Interviewer: The target is the CRISPR-associated endoribonuclease Cas2 from Caldiarchaeum subterraneum: MSTKPTHILVIYDVSDDGRRFELAAALKRLGLTRVQRSAFVGPCTVALISDVKNVSRRIIDFSTDNVQIYPLTPASYRLRVVVGREFRDEDGDVAGGYVV

The starting binder is a nanobody, numbered sequentially along its chain: QVQLQESGGGLVQAGGSLRVSCAASGRTSSDYDMAWFRQAPGKEREFLAAMYGDGDTEYGDSVRGRFTISRDYAKNSVDLQLDGLRPEDTAVYYCAAYDLGYYGGEYRLLYYWGQGTQVTVSS

A model of the two together, with the target as the first chain:
């Protein structure tokens, strides 16, 4: 099994409602899938990582906001466990895991 | 190119309700991420709510639970129901359509703005 990342998780903490809307809108337009109110998932490519960094830099206030991008291995992505009400899942192969 | 026209503003007493509407022309409103903002005199523009092209929604913290955004496909509009209105909600309410453009090696936020509709809430 490859240990090479296949997906990225983008999470953020943006304090202003307007900038938060802008960032979410931009991530959707770049083709990432929302998995929580402040979390998105997409393919792990150099181009997408660069695009996410680019739009984030233009949108966020560096003094109050941050964006983090985590590469995910296939195992990390596939074995996600969901507890509670399921959020929308755009990847068809991501199981809801075990509901506790 | 989309053109936006707000309507439905007016004068209402505190505790009342009002519905503002943003009609899109030239393009389908679902081609854009649509948002409502407001601006009171001497204040910065404030985000209120958004309806993304995929049907997802977002609300500003100050209006969550009081305002409801919805899309009317027949009218090609995005509407904002304003409930529990207070004098501090008095402002010009603006509609915006958002798109992401790519120019000069960077992504840029592109907004198409309506002209605004005045909402006035009396004590």
């Amino acid at each position: 099994m490859s240990t090479k990342p296949t997906h990225i998780l983008v999470i953020y903490d943006v304090s202003d409602d307007g900038r938060r809307f802008e960032l979410a809108a931009a991530l959707k337009r770049l083709g990432l899938t929302r998995v929580q109110r402040s979390a998105f998932v997409g393919p792990c490519t150099v181009a997408l990582i660069s695009d996410v960094k680019n739009v984030s830099r233009r949108i966020i206030d560096f003094s109050t906001d941050n964006v983090q991008i985590y590469p995910l291995t296939p195992a990390s992505y596939r074995l996600r466990v969901v507890v509670g009400r399921e959020f929308r899942d755009e990847d068809g192969d991501v199981a809801g895991g075990y509901v506790v | 190119q989309v053109q936006l026209q707000e309507s439905g503003g007016g004068l209402v007493q505190a505790g009342g309700s009002l519905r503002v509407s943003c009609a899109a022309s030239g393009r389908t409103s679902s081609d854009y991420d649509m948002a409502w903002f407001r601006q009171a005199p001497g204040k910065e523009r404030e985000f209120l709510a958004a309806m993304y092209g995929d049907g997802d929604t977002e609300y500003g913290d100050s209006v969550r639970g009081r305002f409801t955004i919805s899309r009317d496909y027949a009218k090609n509009s995005v509407d904002l129901q304003l409930d529990g209105l207070r004098p501090e909600d008095t402002a010009v309410y603006y509609c915006a359509a958002y798109d992401l453009g790519y120019y000069g090696g960077e992504y840029r936020l592109l907004y198409y703005w309506g002209q605004g509709t005045q909402v006035t809430v009396s004590s």

Where does it sit?

Designer: On a largely helical face of the target. Phe21, Ala25 and Leu30 offer nonpolar surface, among basic residues such as Lys28, Arg29, Arg34, Arg37 and Arg58 and acidic Asp17, Glu22 and Asp51. All structures and binding effects here are computed, with no experimental measurement behind them. Each trial makes one substitution in the baseline, the best design so far.

Interviewer: The binder's Glu58, in CDR2, forms salt bridges with the target's Arg34 and Arg37. Verdict on isoleucine in place of Glu58?

Designer: Detrimental, by prediction. Isoleucine rests against the target's Phe21, which apparently cannot repay two lost salt bridges.

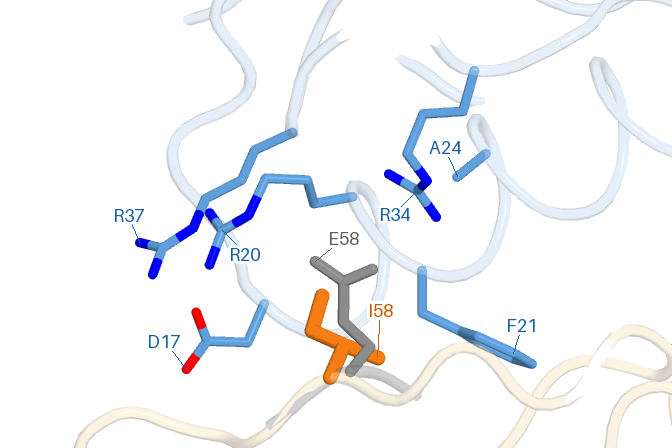
Isoleucine in place of Glu58 near the target's Phe21, Arg34 and Arg37, with the old side chain gray, the new orange and the target blue. In every panel, a dashed line is a polar contact in that particular model; the text follows the consensus of the predictions, so the two can differ.

Interviewer: Asp33 in CDR1 touches the target's Phe21 and Ala25 and pairs with its Arg29. Is tyrosine in place of Asp33 favourable?

Designer: It is predicted to be neutral, so aspartate stays. The ring lies against Arg29, perhaps compensating for the salt bridge.

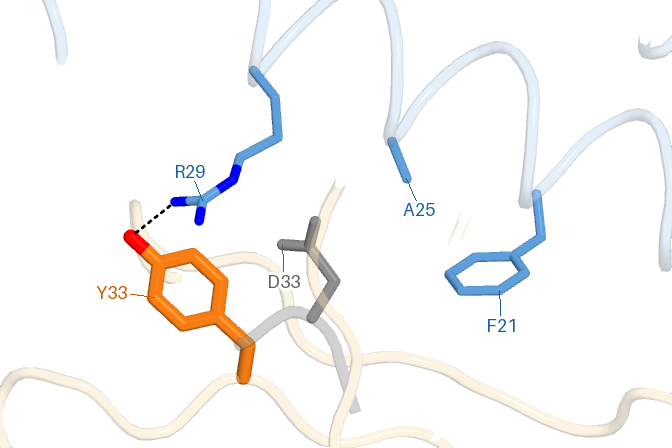
Tyrosine in place of Asp33, with the target's Phe21, Ala25 and Arg29.

Interviewer: Glu106 in CDR3 lies against the target's Arg58 and forms a salt bridge with it. With arginine in place of Glu106, would binding suffer?

Designer: No, it is expected to hold steady. The arginine only grazes Arg58, suggesting that the original pair contributes little. Without a gain, the baseline stands.

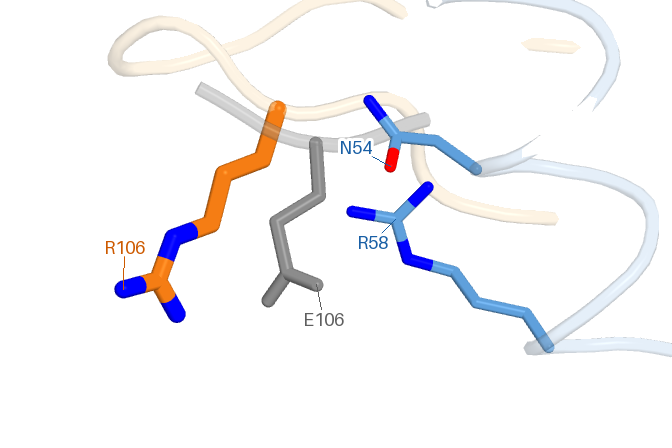
Arginine in place of Glu106, with the target's Asn54 and Arg58.

Interviewer: Asp31 in CDR1 makes a backbone hydrogen bond to the target's Arg29. Verdict on asparagine in place of Asp31?

Designer: Detrimental in the model. The bond survives, so the contacts don't explain it. Possibly the negative charge helps at a distance on this basic face.

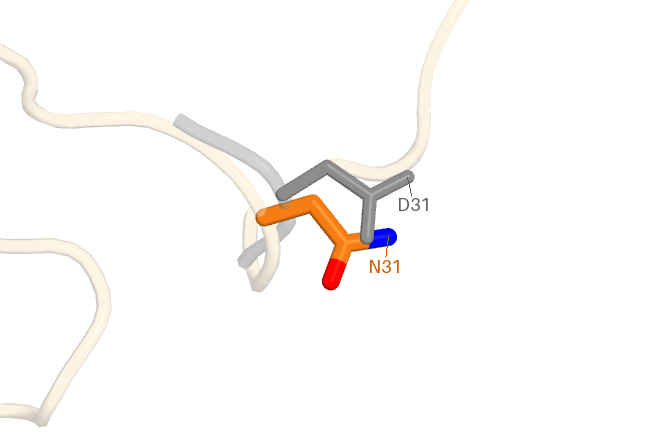
Asparagine in place of Asp31, with no target residue close enough to draw.

Interviewer: Asp99 in CDR3 has a salt bridge to the target's Arg29. Could you say whether glutamate in place of Asp99 is favourable?

Designer: Neither favourable nor harmful, as computed. The longer side chain finds no lasting contact, so that bridge seems dispensable.

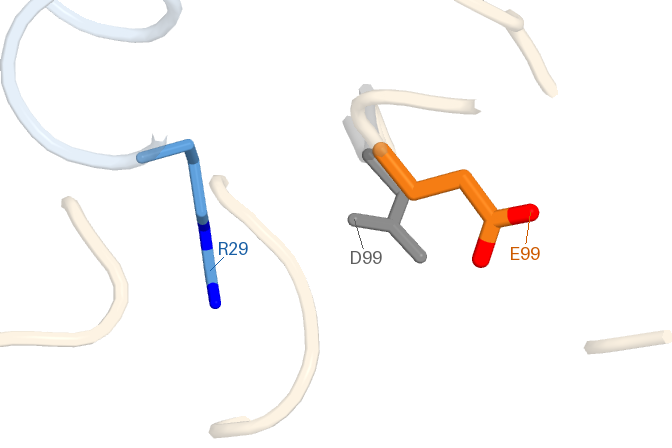
Glutamate in place of Asp99, with the target's Arg29.

Interviewer: Thr57 in CDR2 makes a backbone hydrogen bond to the target's Arg37. Would alanine in place of Thr57 hurt binding?

Designer: No, predicted binding stays about level. Alanine touches the target's Asp91 instead, and the binder's Leu100 picks up the target's Val55. The threonine side chain probably matters little.

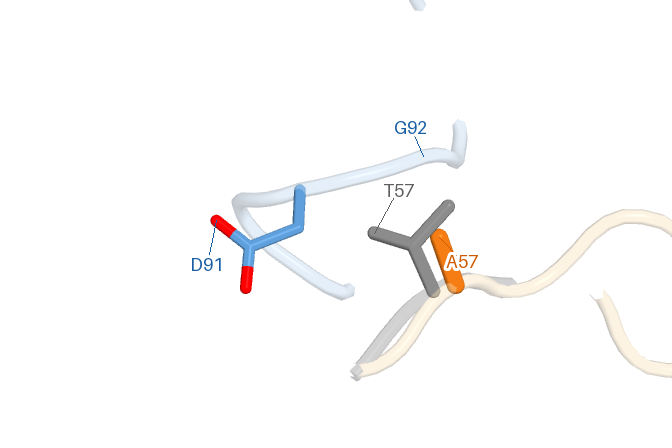
Alanine in place of Thr57, with the target's Asp91 and Gly92.

Interviewer: Back to the binder's Asp33, against the target's Phe21, Ala25 and Arg29. Verdict on leucine in place of Asp33?

Designer: Strongly detrimental, by prediction, and no reliable binding pose emerges. Since tyrosine is tolerated, lost charge alone cannot explain it. Branched, wholly nonpolar leucine may suit Arg29 less than an acid or a flat ring does.

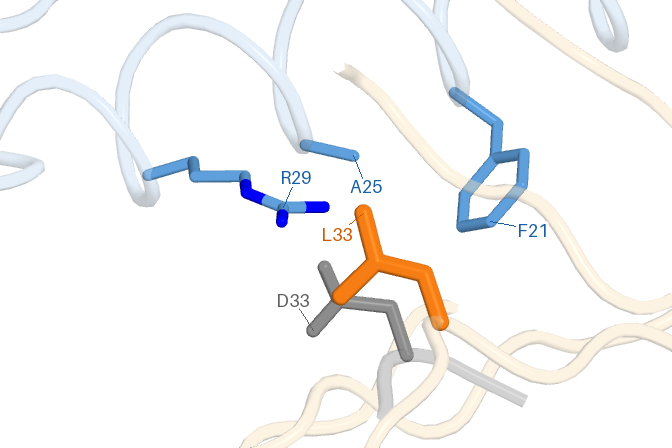
Leucine in place of Asp33, with the target's Phe21, Ala25 and Arg29.

Interviewer: Asp54 in CDR2 pairs with the target's Lys28. Is glycine in place of Asp54 a favourable change?

Designer: No, it is computed to be very unfavourable, leaving the binder's placement uncertain. Glycine removes the charge and may also loosen the loop.

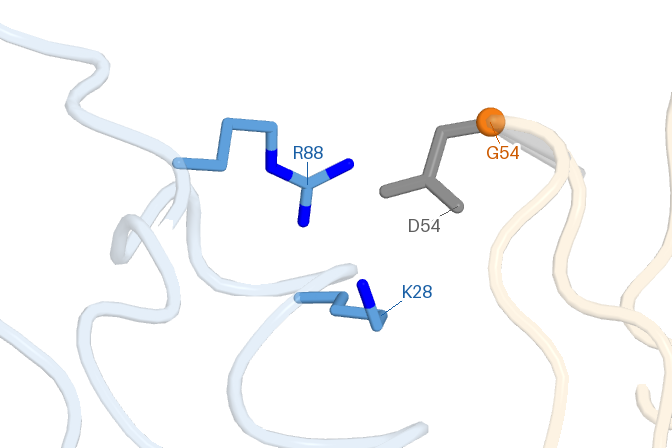
Glycine in place of Asp54, overlaid on the baseline pose, with the target's Lys28 and Arg88.

Interviewer: Take Thr57 again, with its backbone bond to the target's Arg37. With isoleucine in place of Thr57, would binding suffer?

Designer: No, it should hold steady in the model. Isoleucine merely brushes Arg37, so the hydroxyl appears unnecessary. The starting design remains the baseline.

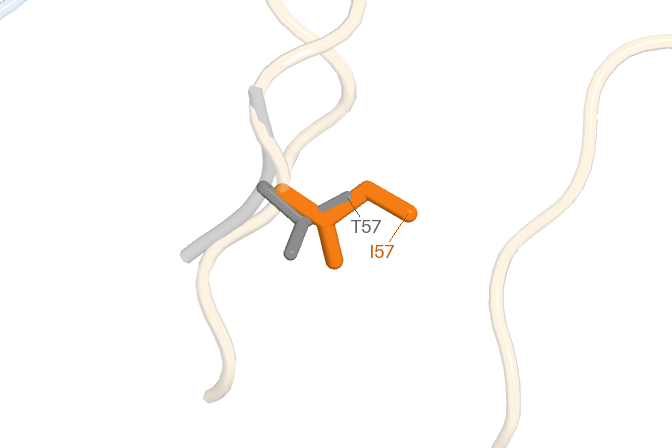
Isoleucine in place of Thr57, with no target residue within drawing range.

Interviewer: Tyr111 in CDR3 touches the target's Glu22 and hydrogen-bonds to it. Verdict on phenylalanine in place of Tyr111?

Designer: Beneficial, by prediction, and it enters the baseline. The ring now meets the target's Phe21, as does the binder's framework Phe37, while Asp33 leaves Phe21 and Ala25. The backbone bond to the target's Arg29 passes from Asp31 to Tyr98. Losing the hydroxyl probably lets an aromatic cluster close around Phe21.

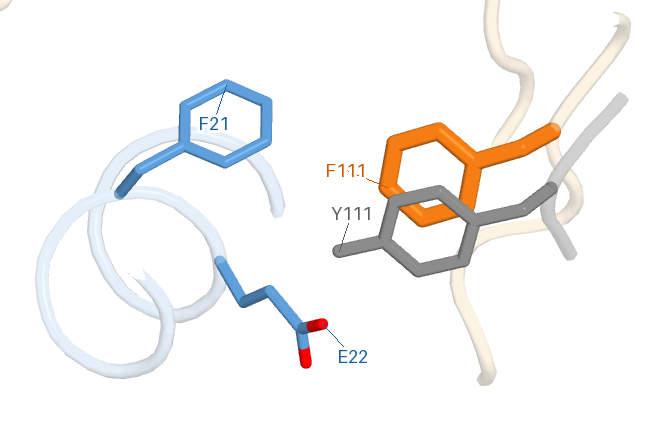
Phenylalanine in place of Tyr111, with the target's Phe21 and Glu22.

Interviewer: Ala35 in CDR1 also touches the target's Phe21. Is asparagine in place of Ala35 favourable?

Designer: No, it is predicted to be much worse, with no dependable pose. A larger, polar side chain likely crowds a snug nonpolar spot.

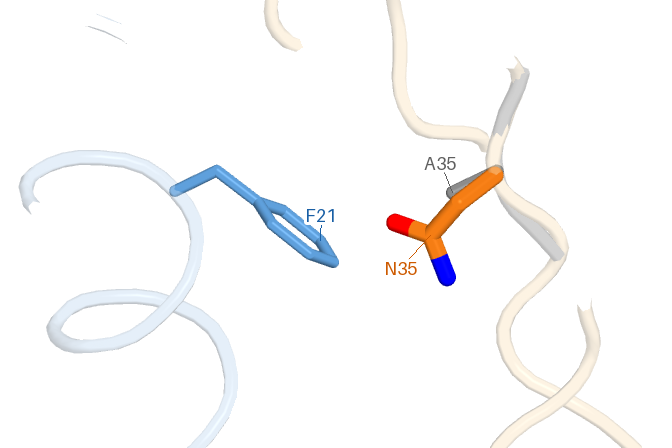
Asparagine in place of Ala35, overlaid on the baseline pose, with the target's Phe21.

Interviewer: Leu109 in CDR3 rests on the target's Glu22. Would phenylalanine in place of Leu109 weaken binding?

Designer: Yes, modelled binding suffers badly, and the complex cannot be placed with confidence. The rigid ring may be too bulky against that helix.

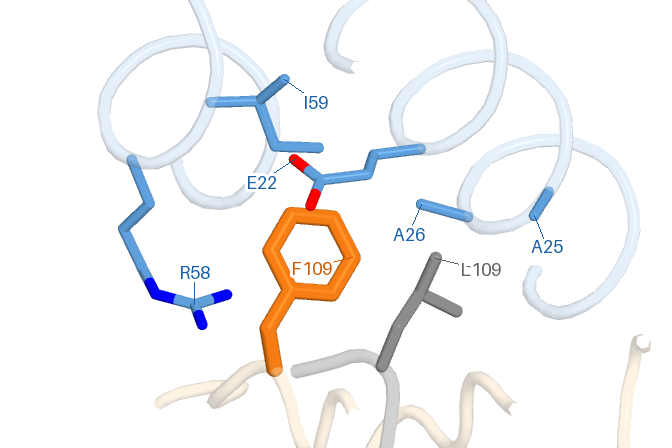
Phenylalanine in place of Leu109, with the target's Glu22, Ala25, Ala26, Arg58 and Ile59.

Interviewer: Asp54 still pairs with the target's Lys28. Verdict on leucine in place of Asp54?

Designer: Severely detrimental, as computed, again without a trustworthy pose. Tiny glycine and bulky leucine both lack the carboxylate, which points to the Lys28 salt bridge as important.

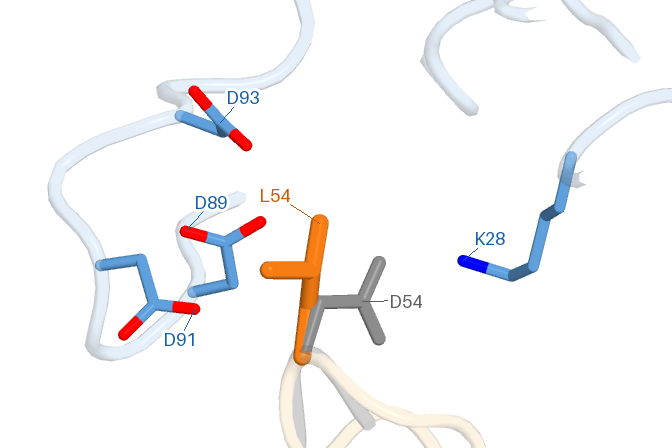
Leucine in place of Asp54, overlaid on the baseline pose, with the target's Lys28, Asp89, Asp91 and Asp93.

Interviewer: And Asp99, with its salt bridge to the target's Arg29: is threonine in place of Asp99 favourable?

Designer: Yes, it is predicted to be, and it carries forward. Threonine hydrogen-bonds to Arg29, and Asp31 takes the backbone bond back from Tyr98. The binder's Tyr52 and Asp61 also gain contact with the target's Ala24 and Asp17, respectively. With glutamate making no difference earlier, a well-placed polar group seems to count for more than charge here.

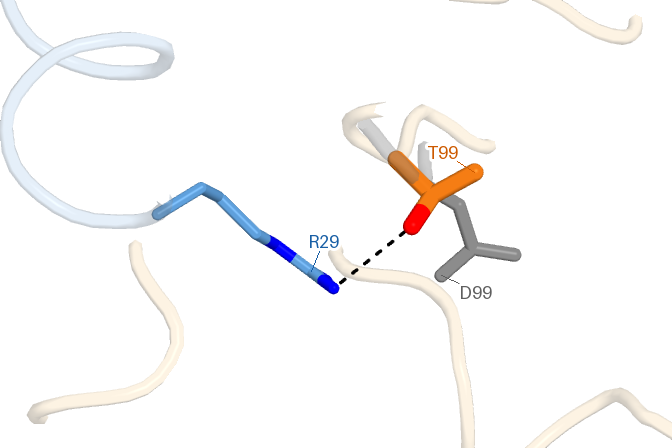
Threonine in place of Asp99, with the target's Arg29.

Interviewer: Tyr107 in CDR3 covers the target's Leu30 and Asp51. With glutamate in place of Tyr107, would binding suffer?

Designer: Yes, heavily, the model predicts. Glutamate touches Val55 and Asp51 but leaves Leu30, probably trading nonpolar contact for repulsion between two acids. Further off, the binder's Phe37 loses the target's Phe21, and Asp61 loses its salt bridge to the target's Arg20.

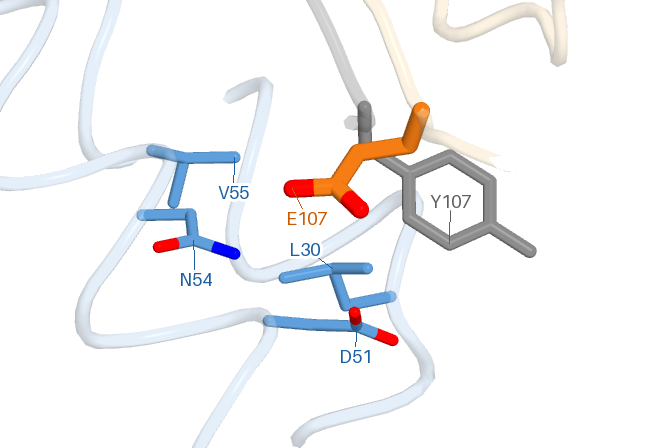
Glutamate in place of Tyr107, with the target's Leu30, Asp51, Asn54 and Val55.

Interviewer: Tyr98 in CDR3 lies on the target's Phe21 and Ala25. Verdict on aspartate in place of Tyr98?

Designer: Highly detrimental, by prediction, and no convincing pose remains. Presumably a short, charged group cannot replace a ring on this nonpolar patch.

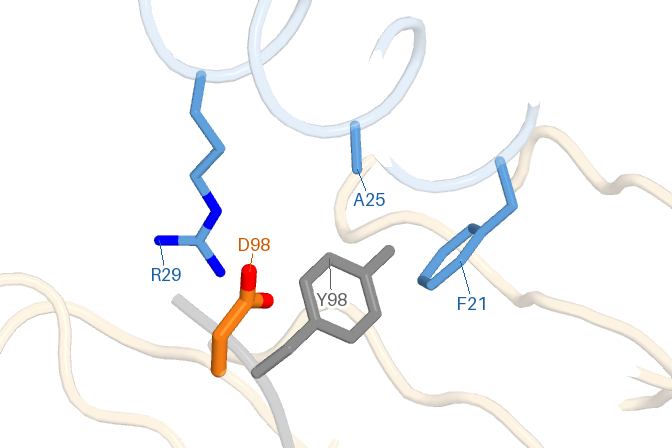
Aspartate in place of Tyr98, overlaid on the baseline pose, with the target's Phe21, Ala25 and Arg29.

Interviewer: In the current baseline, Thr57 has no stable contact with the target. Is glutamine in place of Thr57 favourable?

Designer: It is computed to be neutral, so threonine stays. The backbone bond to the target's Arg37 returns, but that needs no particular side chain, which may explain this position's tolerance.

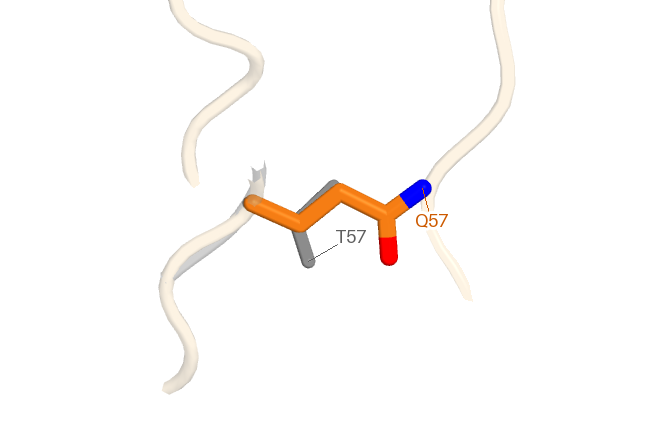
Glutamine in place of Thr57, with no target residue near enough to show.

Interviewer: Leu100 in CDR3 touches the target's Ala26, Arg29 and Leu30. Would isoleucine in place of Leu100 cost any binding?

Designer: Yes, predicted binding drops. Isoleucine keeps Arg29 and Leu30 but misses Ala26. Branching nearer the backbone probably fills the space less well.

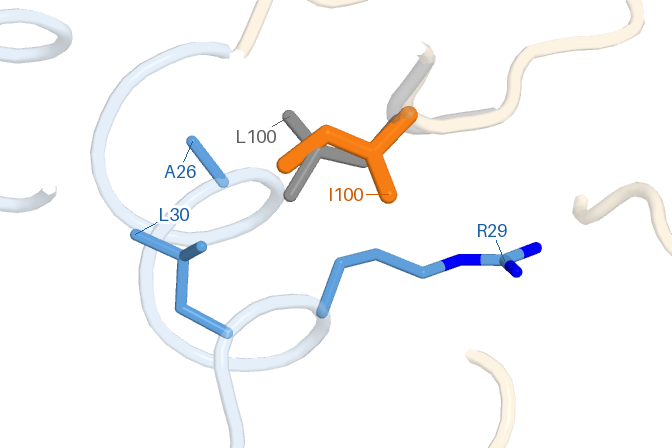
Isoleucine in place of Leu100, with the target's Ala26, Arg29 and Leu30.

Interviewer: The binder's Glu58 now touches the target's Phe21 and pairs with its Arg34. Verdict on aspartate in place of Glu58?

Designer: Beneficial in the model, and it is kept. Aspartate bridges both Arg34 and Arg37, though it gives up Phe21 and the binder's Tyr52 slips off the target's Ala24. The shorter acid seems better placed between the arginines, and the setback with isoleucine also suggests that charge matters here.

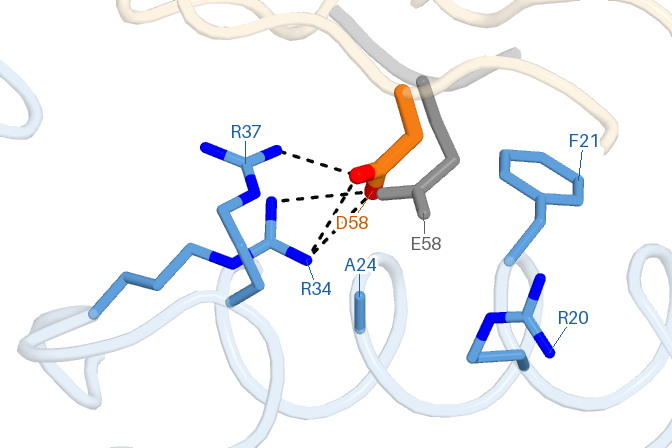
Aspartate in place of Glu58, with the target's Phe21, Arg34 and Arg37.

Interviewer: Which design is best overall?

Designer: The one combining Phe111, Thr99 and Asp58. It is predicted to bind far better than the start, with a confidently modelled interface: QVQLQESGGGLVQAGGSLRVSCAASGRTSSDYDMAWFRQAPGKEREFLAAMYGDGDTDYGDSVRGRFTISRDYAKNSVDLQLDGLRPEDTAVYYCAAYTLGYYGGEYRLLFYWGQGTQVTVSS

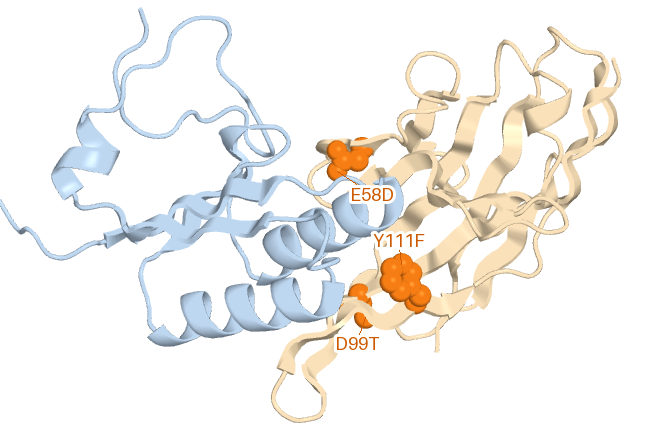
The final complex, target pale blue and binder pale orange, with side chains that differ from the start as orange spheres.

Interviewer: What does this target want from a binder?

Designer: The predictions favor a close nonpolar fit around the target's Phe21, supplied by the binder's small Ala35 and aromatic Tyr98 and Phe111, with Phe37, Phe47, Ala50 and Tyr52 alongside. They also favor leucine at binder positions 100 and 109, and Tyr107 over the target's Leu30.

Around that core, they favor short acids facing the basic residues: the binder's Asp54 for Lys28 and Asp58 for Arg34 and Arg37, with the untested Asp56 reaching all three. Near the target's Arg29, they prefer aspartate at 31, aspartate or tyrosine at 33, and threonine at 99. Positions 57 and 106 tolerate the substitutions tried.

They argue against removing the acids at 31, 54 or 58, putting leucine at 33, adding bulk at 35 or 109, changing the branching at 100, or replacing the rings at 98 and 107 with acids.